# Strand pairing and helix packing on endo alpha-1,4 polygalactosaminidase

This site on endo alpha-1,4 polygalactosaminidase from Selenomonas posed a mixed chemical problem: a strand with backbone groups available for hydrogen bonding lay among nonpolar side chains, with charged residues close by. All structures and outcomes reported here were computed with a structural model, and remain plausible but untested predictions.

Target sequence: MPRSAEMAAYLAALRASPADLLIIDLYYGAAPLTRREVARLQEKPQGGRRLVLAYLSVGEAADYRPYWQKHWAAKRPDWLAQPNPAWPGSYRVKYWSRPWRRILYGSADAYLDEIIDAGFDGAFLDVMDAWQIFQ

Starting minibinder, 83 residues: MKRAYVIVIKLKDEEAFMEKFGITKEELDSIYDILKEIIKKLKKHFDLVVVADINNALKDVKNVKNVESEEELEEFVKKFLKS

Predicted complex (target, then binder):
Amino acid sequence: MPRSAEMAAYLAALRASPADLLIIDLYYGAAPLTRREVARLQEKPQGGRRLVLAYLSVGEAADYRPYWQKHWAAKRPDWLAQPNPAWPGSYRVKYWSRPWRRILYGSADAYLDEIIDAGFDGAFLDVMDAWQIFQ
Amino acid sequence: MKRAYVIVIKLKDEEAFMEKFGITKEELDSIYDILKEIIKKLKKHFDLVVVADINNALKDVKNVKNVESEEELEEFVKKFLKS
Repeated sequence: MPRSAEMAAYLAALRASPADLLIIDLYYGAAPLTRREVARLQEKPQGGRRLVLAYLSVGEAADYRPYWQKHWAAKRPDWLAQPNPAWPGSYRVKYWSRPWRRILYGSADAYLDEIIDAGFDGAFLDVMDAWQIFQ
Repeated sequence: MKRAYVIVIKLKDEEAFMEKFGITKEELDSIYDILKEIIKKLKKHFDLVVVADINNALKDVKNVKNVESEEELEEFVKKFLKS
């Protein structure tokens, strides 16, 4: 599938970075990065390898992610808390809840499994992203 | 050896966070159990999980490297890329 011009430009900009570490989203909009795209990012333009980590939010869910069910915006499960006013489409979660943990890591096709399958070097765990928004 | 890397950043002010969200210390601390479970799952797919725990969020977890600043994190990453 062809990438949008915007996504292609985004990926090209990342590939051109001289940085030893990239922390990026597994998704660009609704499109996950492929294993091939991640492997390309793991190569620095000047030569040599770098780390490419996937951003993983523990404290917020987003309505553009594949686990999101459309009815949640109007009929929220008890573990899906208030929308984040600073970041449309993001919702705080009661991260102690079992359904959220199943989405993140607790099932065979969890978000963490997608990160692993895409070939990332690991993850950047954002456990406190709600704090940054309210500070 | 196949290695996974995890970077964890702890909140600067846990008391402010608890007050703002109306949560108990026990509920806040459950997030650390989530972090431990994520690391445990990564260990099923990688020979080693290297963790940079900037603010001691995972201080009792084996093989965790604690860093205290963004500068120290940059040095940590450089050392791994050289090895």

The binder's first strand paired with target Asp121, Ala123 and Leu125, while its second helix lay across target Tyr95, Tyr105, Leu112 and Ile116. Each candidate was made from, and compared with, the working design, meaning the best so far. Substitutions were carried forward only when the candidate improved on it.

## The first two helices and a neighboring loop

K20F, in the binder's first helix, left predicted binding essentially unchanged. Lysine had only grazed target Phe134, and phenylalanine merely brushed Phe134 and Arg92, apparently finding little surface to bury its ring against.

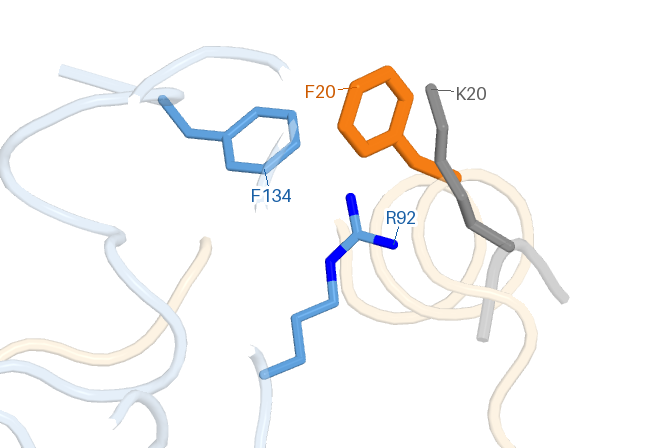
K20F near target Arg92 and Phe134, with the old side chain in gray, the new one in orange and target residues in blue. These views use one predicted model apiece and draw its polar contacts as dashes; the text goes by what most predictions agree on, which may be fewer bonds.

L35A, in the second helix, gave a better predicted binder and was kept. Leucine had rested against target Leu125 and Val127, whereas alanine scarcely reached Leu125. Binder Ile38 gained contact with target Leu56, although binder Val8 lost Leu125. The smaller side chain may have let the helix settle more comfortably.

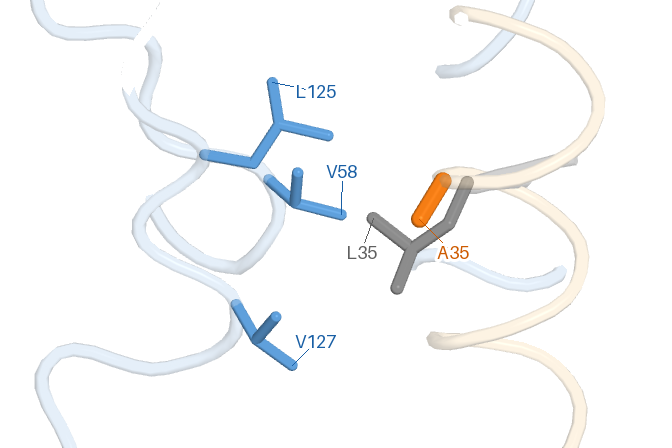
L35A with target Val58, Leu125 and Val127.

L11V, in the loop after the first strand, made no appreciable difference to predicted binding. The shorter side chain exchanged packing against target Met128 for a glancing contact with Val127. Target Phe134 meanwhile lost binder Lys20 and Phe21 but gained Ile9, so the changes may have offset one another.

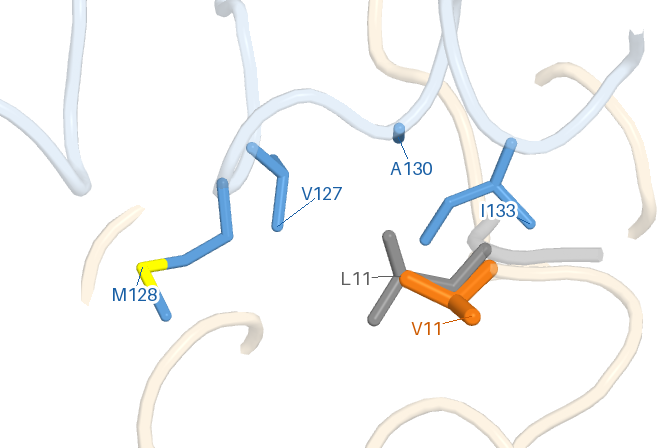
L11V among target Val127, Met128, Ala130 and Ile133.

The candidate carrying I34V in the second helix was a comparable predicted binder. Valine met the same target residues as isoleucine, namely Val58, Tyr95, Arg101 and Tyr105, suggesting that a slightly smaller branched side chain could cover this patch.

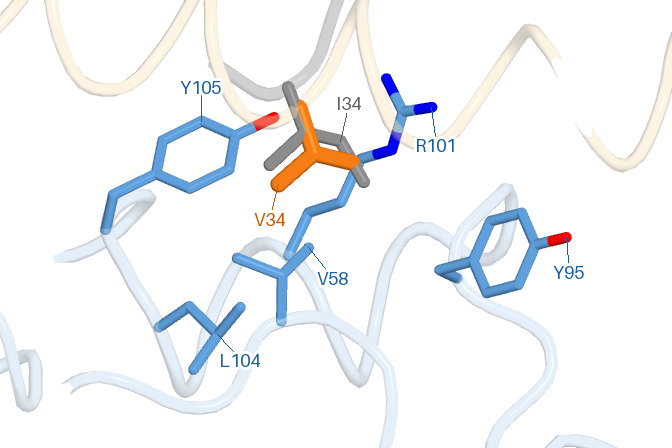
I34V with target Val58, Tyr95, Arg101, Leu104 and Tyr105.

Together, F21M in the first helix and K41E in the second were predicted neither to improve nor to impair binding. Methionine retained contact with target Arg92. Glutamate lost lysine's hydrogen bonds to the backbone of target Tyr105 and Ser107, and replaced a salt bridge to Asp113 with a like-charge pairing. Binder Glu37 possibly compensated, forming a salt bridge with target Arg101 and a hydrogen bond with Tyr105.

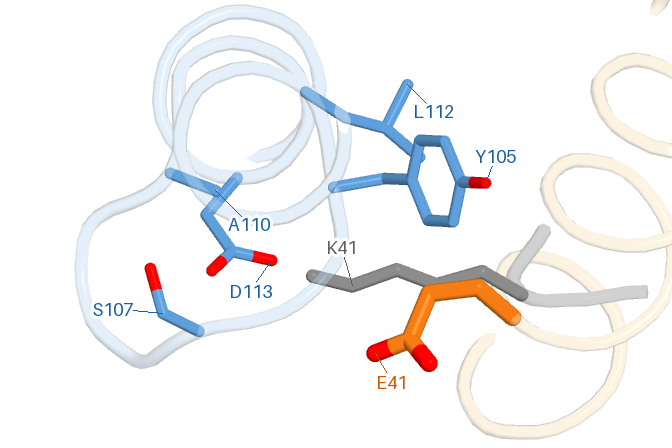
K41E near target Tyr105, Ser107, Leu112 and Asp113.

## The paired strand and the helical face

I9G in the first strand, combined with Y32F in the second helix, was predicted to improve binding, and both entered the working design. Isoleucine had packed against target Phe124; glycine instead made a backbone hydrogen bond with Leu125, perhaps helped by its flexibility. Neither aromatic residue at binder position 32 contacted the target consistently at this stage, but the gain could not be assigned to either substitution alone.

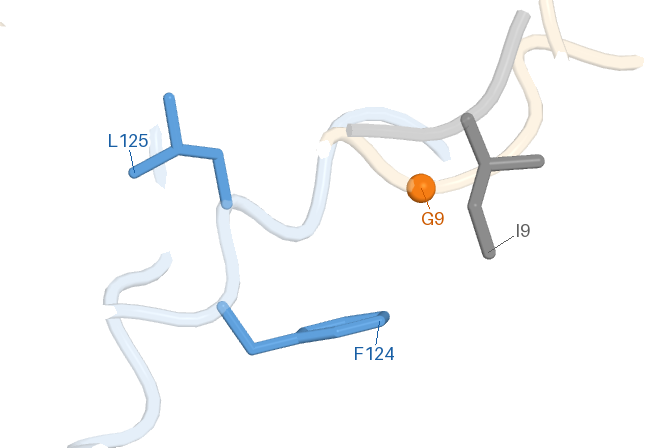
I9G beside target Phe124 and Leu125.

A4N in the first strand and I23L in the loop between the first two helices produced a much poorer predicted binder. Asparagine, like alanine, only skimmed target Asp121, and leucine lost isoleucine's faint contacts with Tyr95 and Trp96. The binder shifted on the target, and its Tyr5 lost both packing against Leu51 and backbone hydrogen bonds with Asp121 and Ala123. This partial unpairing probably explained the decline, though which substitution caused it was unclear.

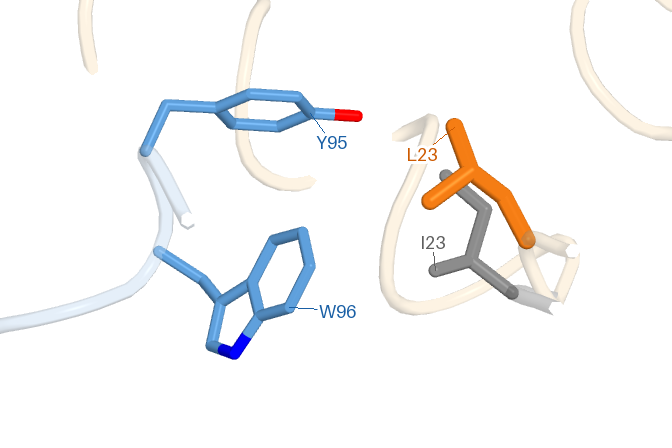
I23L near target Tyr95 and Trp96.

With L28M and I31T, both in the second helix, predicted binding stayed about level. Methionine lay against target Met128, where leucine had supplied a backbone hydrogen bond to Tyr95. The smaller, polar threonine kept isoleucine's contact with target Tyr95 but not those with Val58 and Val127. New packing at one position may have balanced losses at the other.

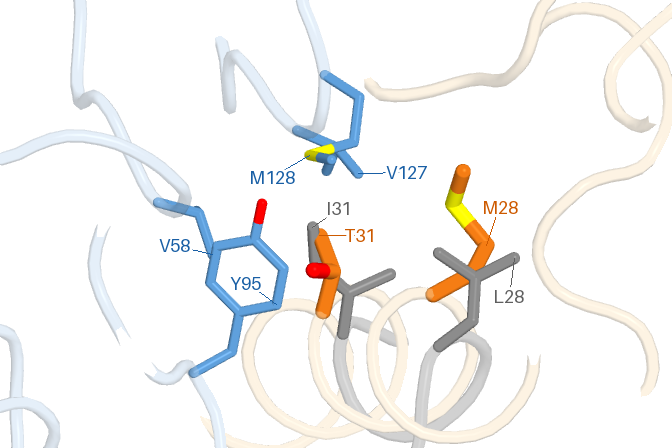
I31T and L28M with target Val58, Tyr95, Val127 and Met128.

F21I in the first helix and E37D in the second yielded an equivalent predicted binder. Isoleucine preserved phenylalanine's contact with target Arg92. Aspartate stayed against target Tyr105, adding a hydrogen bond to it and a salt bridge with Arg101. Such polar interactions often return little more than the cost of displacing water, which may have applied here.

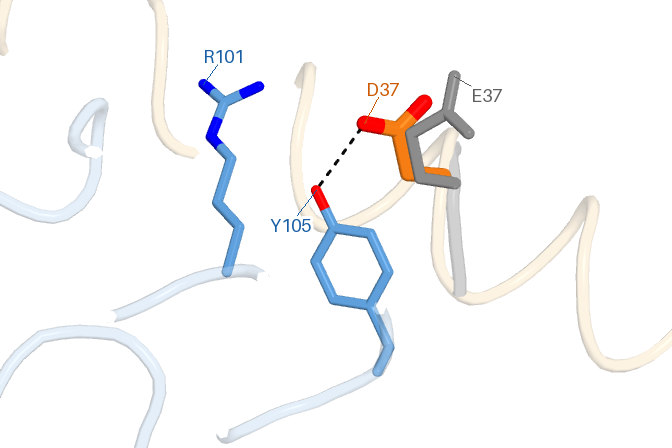
E37D beside target Arg101 and Tyr105.

Y5Q in the first strand, with E37L in the second helix, was predicted to impair binding severely. Tyrosine had packed against target Leu51 while its backbone paired with Asp121 and Ala123. Glutamine did neither, making only marginal contact with Leu53 and Ala123. Binder Leu37 still met target Tyr105, so the strand seemed the likelier source of the loss, although the substitutions were not separated.

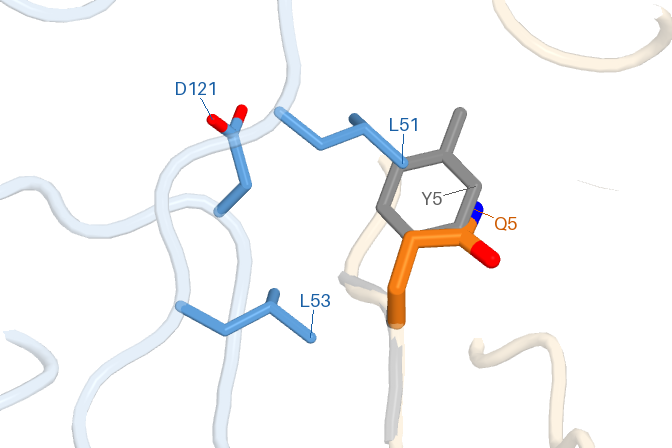
Y5Q with target Leu51, Leu53 and Asp121.

Y5F in the first strand, with F17Y in the first helix, gave a much better predicted binder, which became the working design. Phe5 retained the backbone pairing and the contact with target Leu51, and also reached Leu53; a ring without a hydroxyl plausibly suited these leucines. Binder residue 17 moved from target Tyr95 and Ala130 to Met128. Binder Leu11 and Leu73 also gained contacts with target Gln132 and Phe134, respectively, so the benefit may have had several sources.

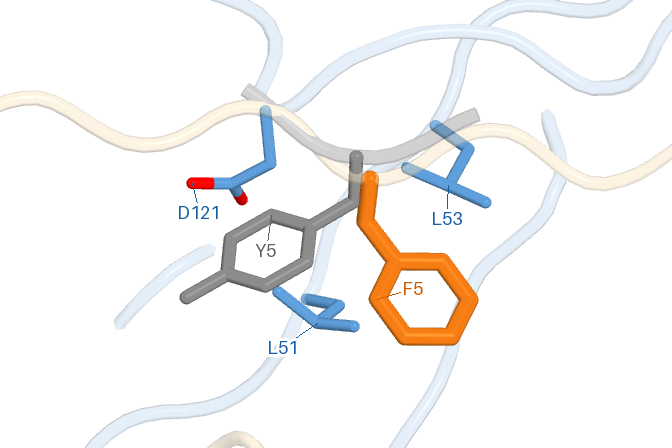
Y5F with target Leu51, Leu53 and Asp121.

## The third helix and the nonpolar patches

L81K, in the third helix, made the candidate a poorer predicted binder. Leucine had nestled against target Asp20, Arg50 and Leu51. Lysine formed a salt bridge with Asp20, but gave up the other contacts and approached the like charge of target Lys44. The ion pair apparently did not repay those costs.

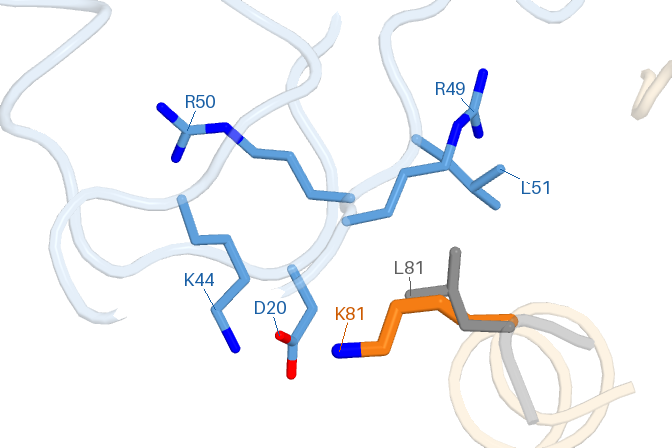
L81K among target Asp20, Lys44, Arg49, Arg50 and Leu51.

The loop substitutions L11K and F46I were predicted to impair binding greatly. Leucine had contacted target Met128, Gln132 and Ile133, of which lysine kept only Met128. Isoleucine, just beyond the second helix, lost phenylalanine's light contacts with target Ile116 and Phe120. A charge beside nonpolar surface, the missing aromatic ring, or both could have been responsible.

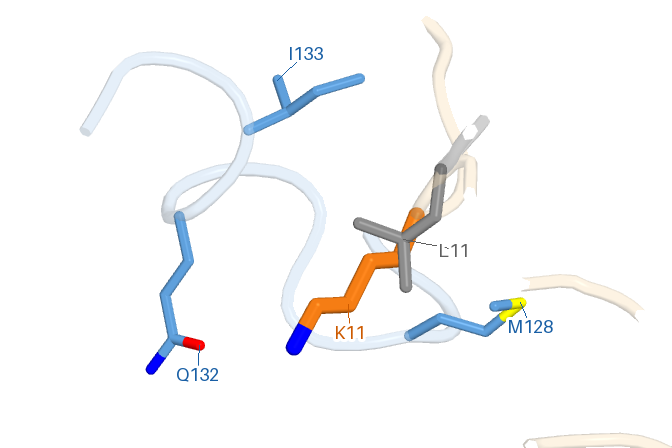
L11K near target Met128, Gln132 and Ile133.

Combining F5Y in the first strand with I34L in the second helix resulted in a poorer predicted binder. Tyrosine preserved the backbone pairing but lost target Leu53. Leucine kept isoleucine's partners and added target Arg101 and Leu104, so broader contact at one position did not ensure a better candidate.

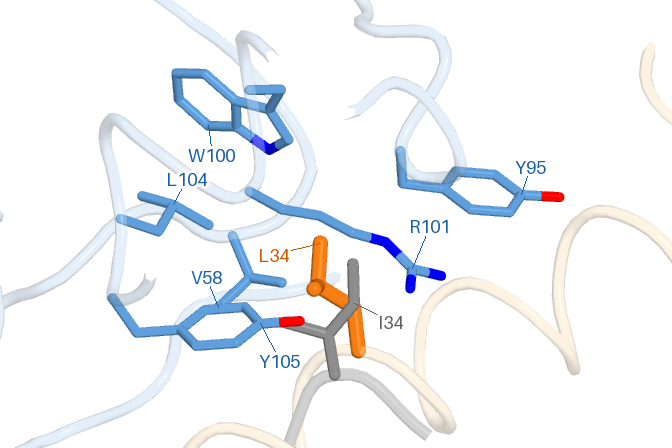
I34L among target Val58, Tyr95, Trp100, Arg101, Leu104 and Tyr105.

F5Y paired with E14D, in the first helix, was also predicted to impair binding. Aspartate lay against target Trp131, whereas glutamate had just brushed Met128, and tyrosine again lost Leu53. Neither candidate isolated F5Y, but their shared decline supported a preference for phenylalanine at binder position 5.

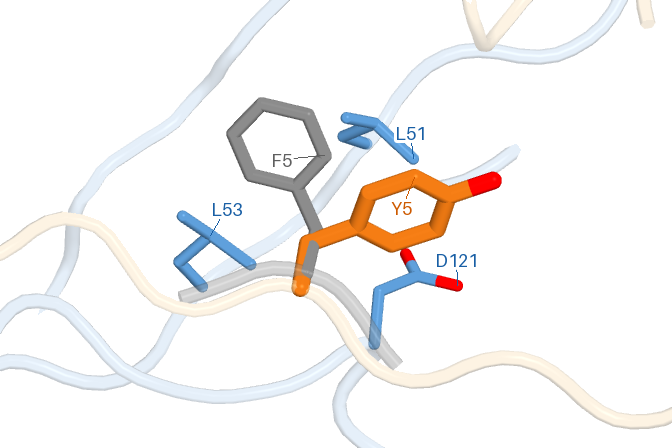
F5Y with target Leu51, Leu53 and Asp121.

F80Y, in the third helix, had no clear effect on predicted binding. Both rings rested against target Leu51, so this position appeared to tolerate a hydroxyl. Binder Leu11 lost target Met128 and Gln132, while binder Gly9 regained a backbone hydrogen bond with Leu125 that the working design no longer showed.

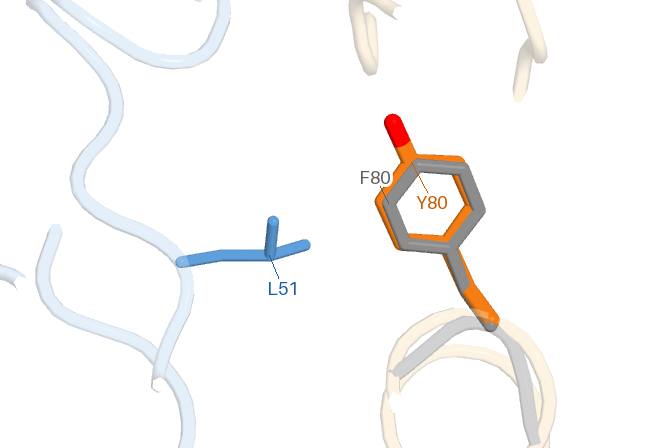
F80Y beside target Leu51.

## The whole interface

The best design carried Y5F, I9G, F17Y, Y32F and L35A, and was a much better predicted binder than the starting design.

Final sequence: MKRAFVIVGKLKDEEAYMEKFGITKEELDSIFDIAKEIIKKLKKHFDLVVVADINNALKDVKNVKNVESEEELEEFVKKFLKS

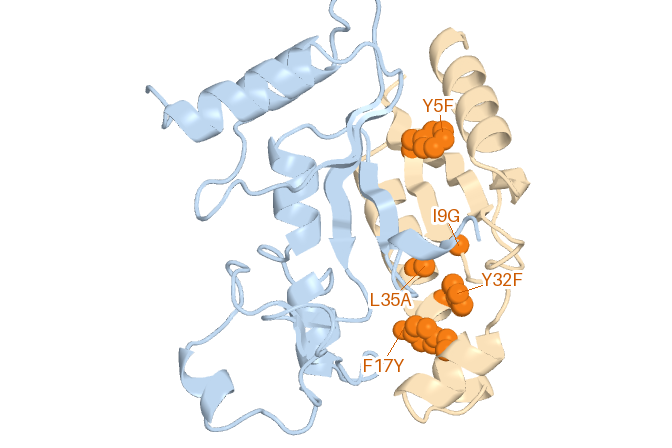
The final complex, with the target in pale blue, the binder in pale orange and side chains that differ from the start as orange spheres.

The predictions favored a binder strand paired through positions 5 and 7 with target Asp121, Ala123 and Leu125, with phenylalanine at 5 covering Leu51 and Leu53 and isoleucine at 7 against Leu53 and Phe124. Along the second helix, nonpolar Ile31, Ile34, Ile38 and Leu42 covered the target surface around Tyr95, Tyr105 and Leu112, and a small alanine was preferred to leucine at 35. Binder Leu81 supplied nonpolar packing beside target Leu51, while Leu11, Tyr17 and Phe32 gathered around target Met128. Gly9, Tyr17 and Phe32 were favored only as members of paired substitutions.

The predictions argued against lysine at binder position 81 and, less directly, against glutamine or tyrosine at 5, the combination of Lys11 with Ile46, and changes that loosened the strand pairing. Candidates with new salt bridges brought no net gain. What the model favored at this site was intact backbone pairing, flanked by nonpolar side chains sized to fit.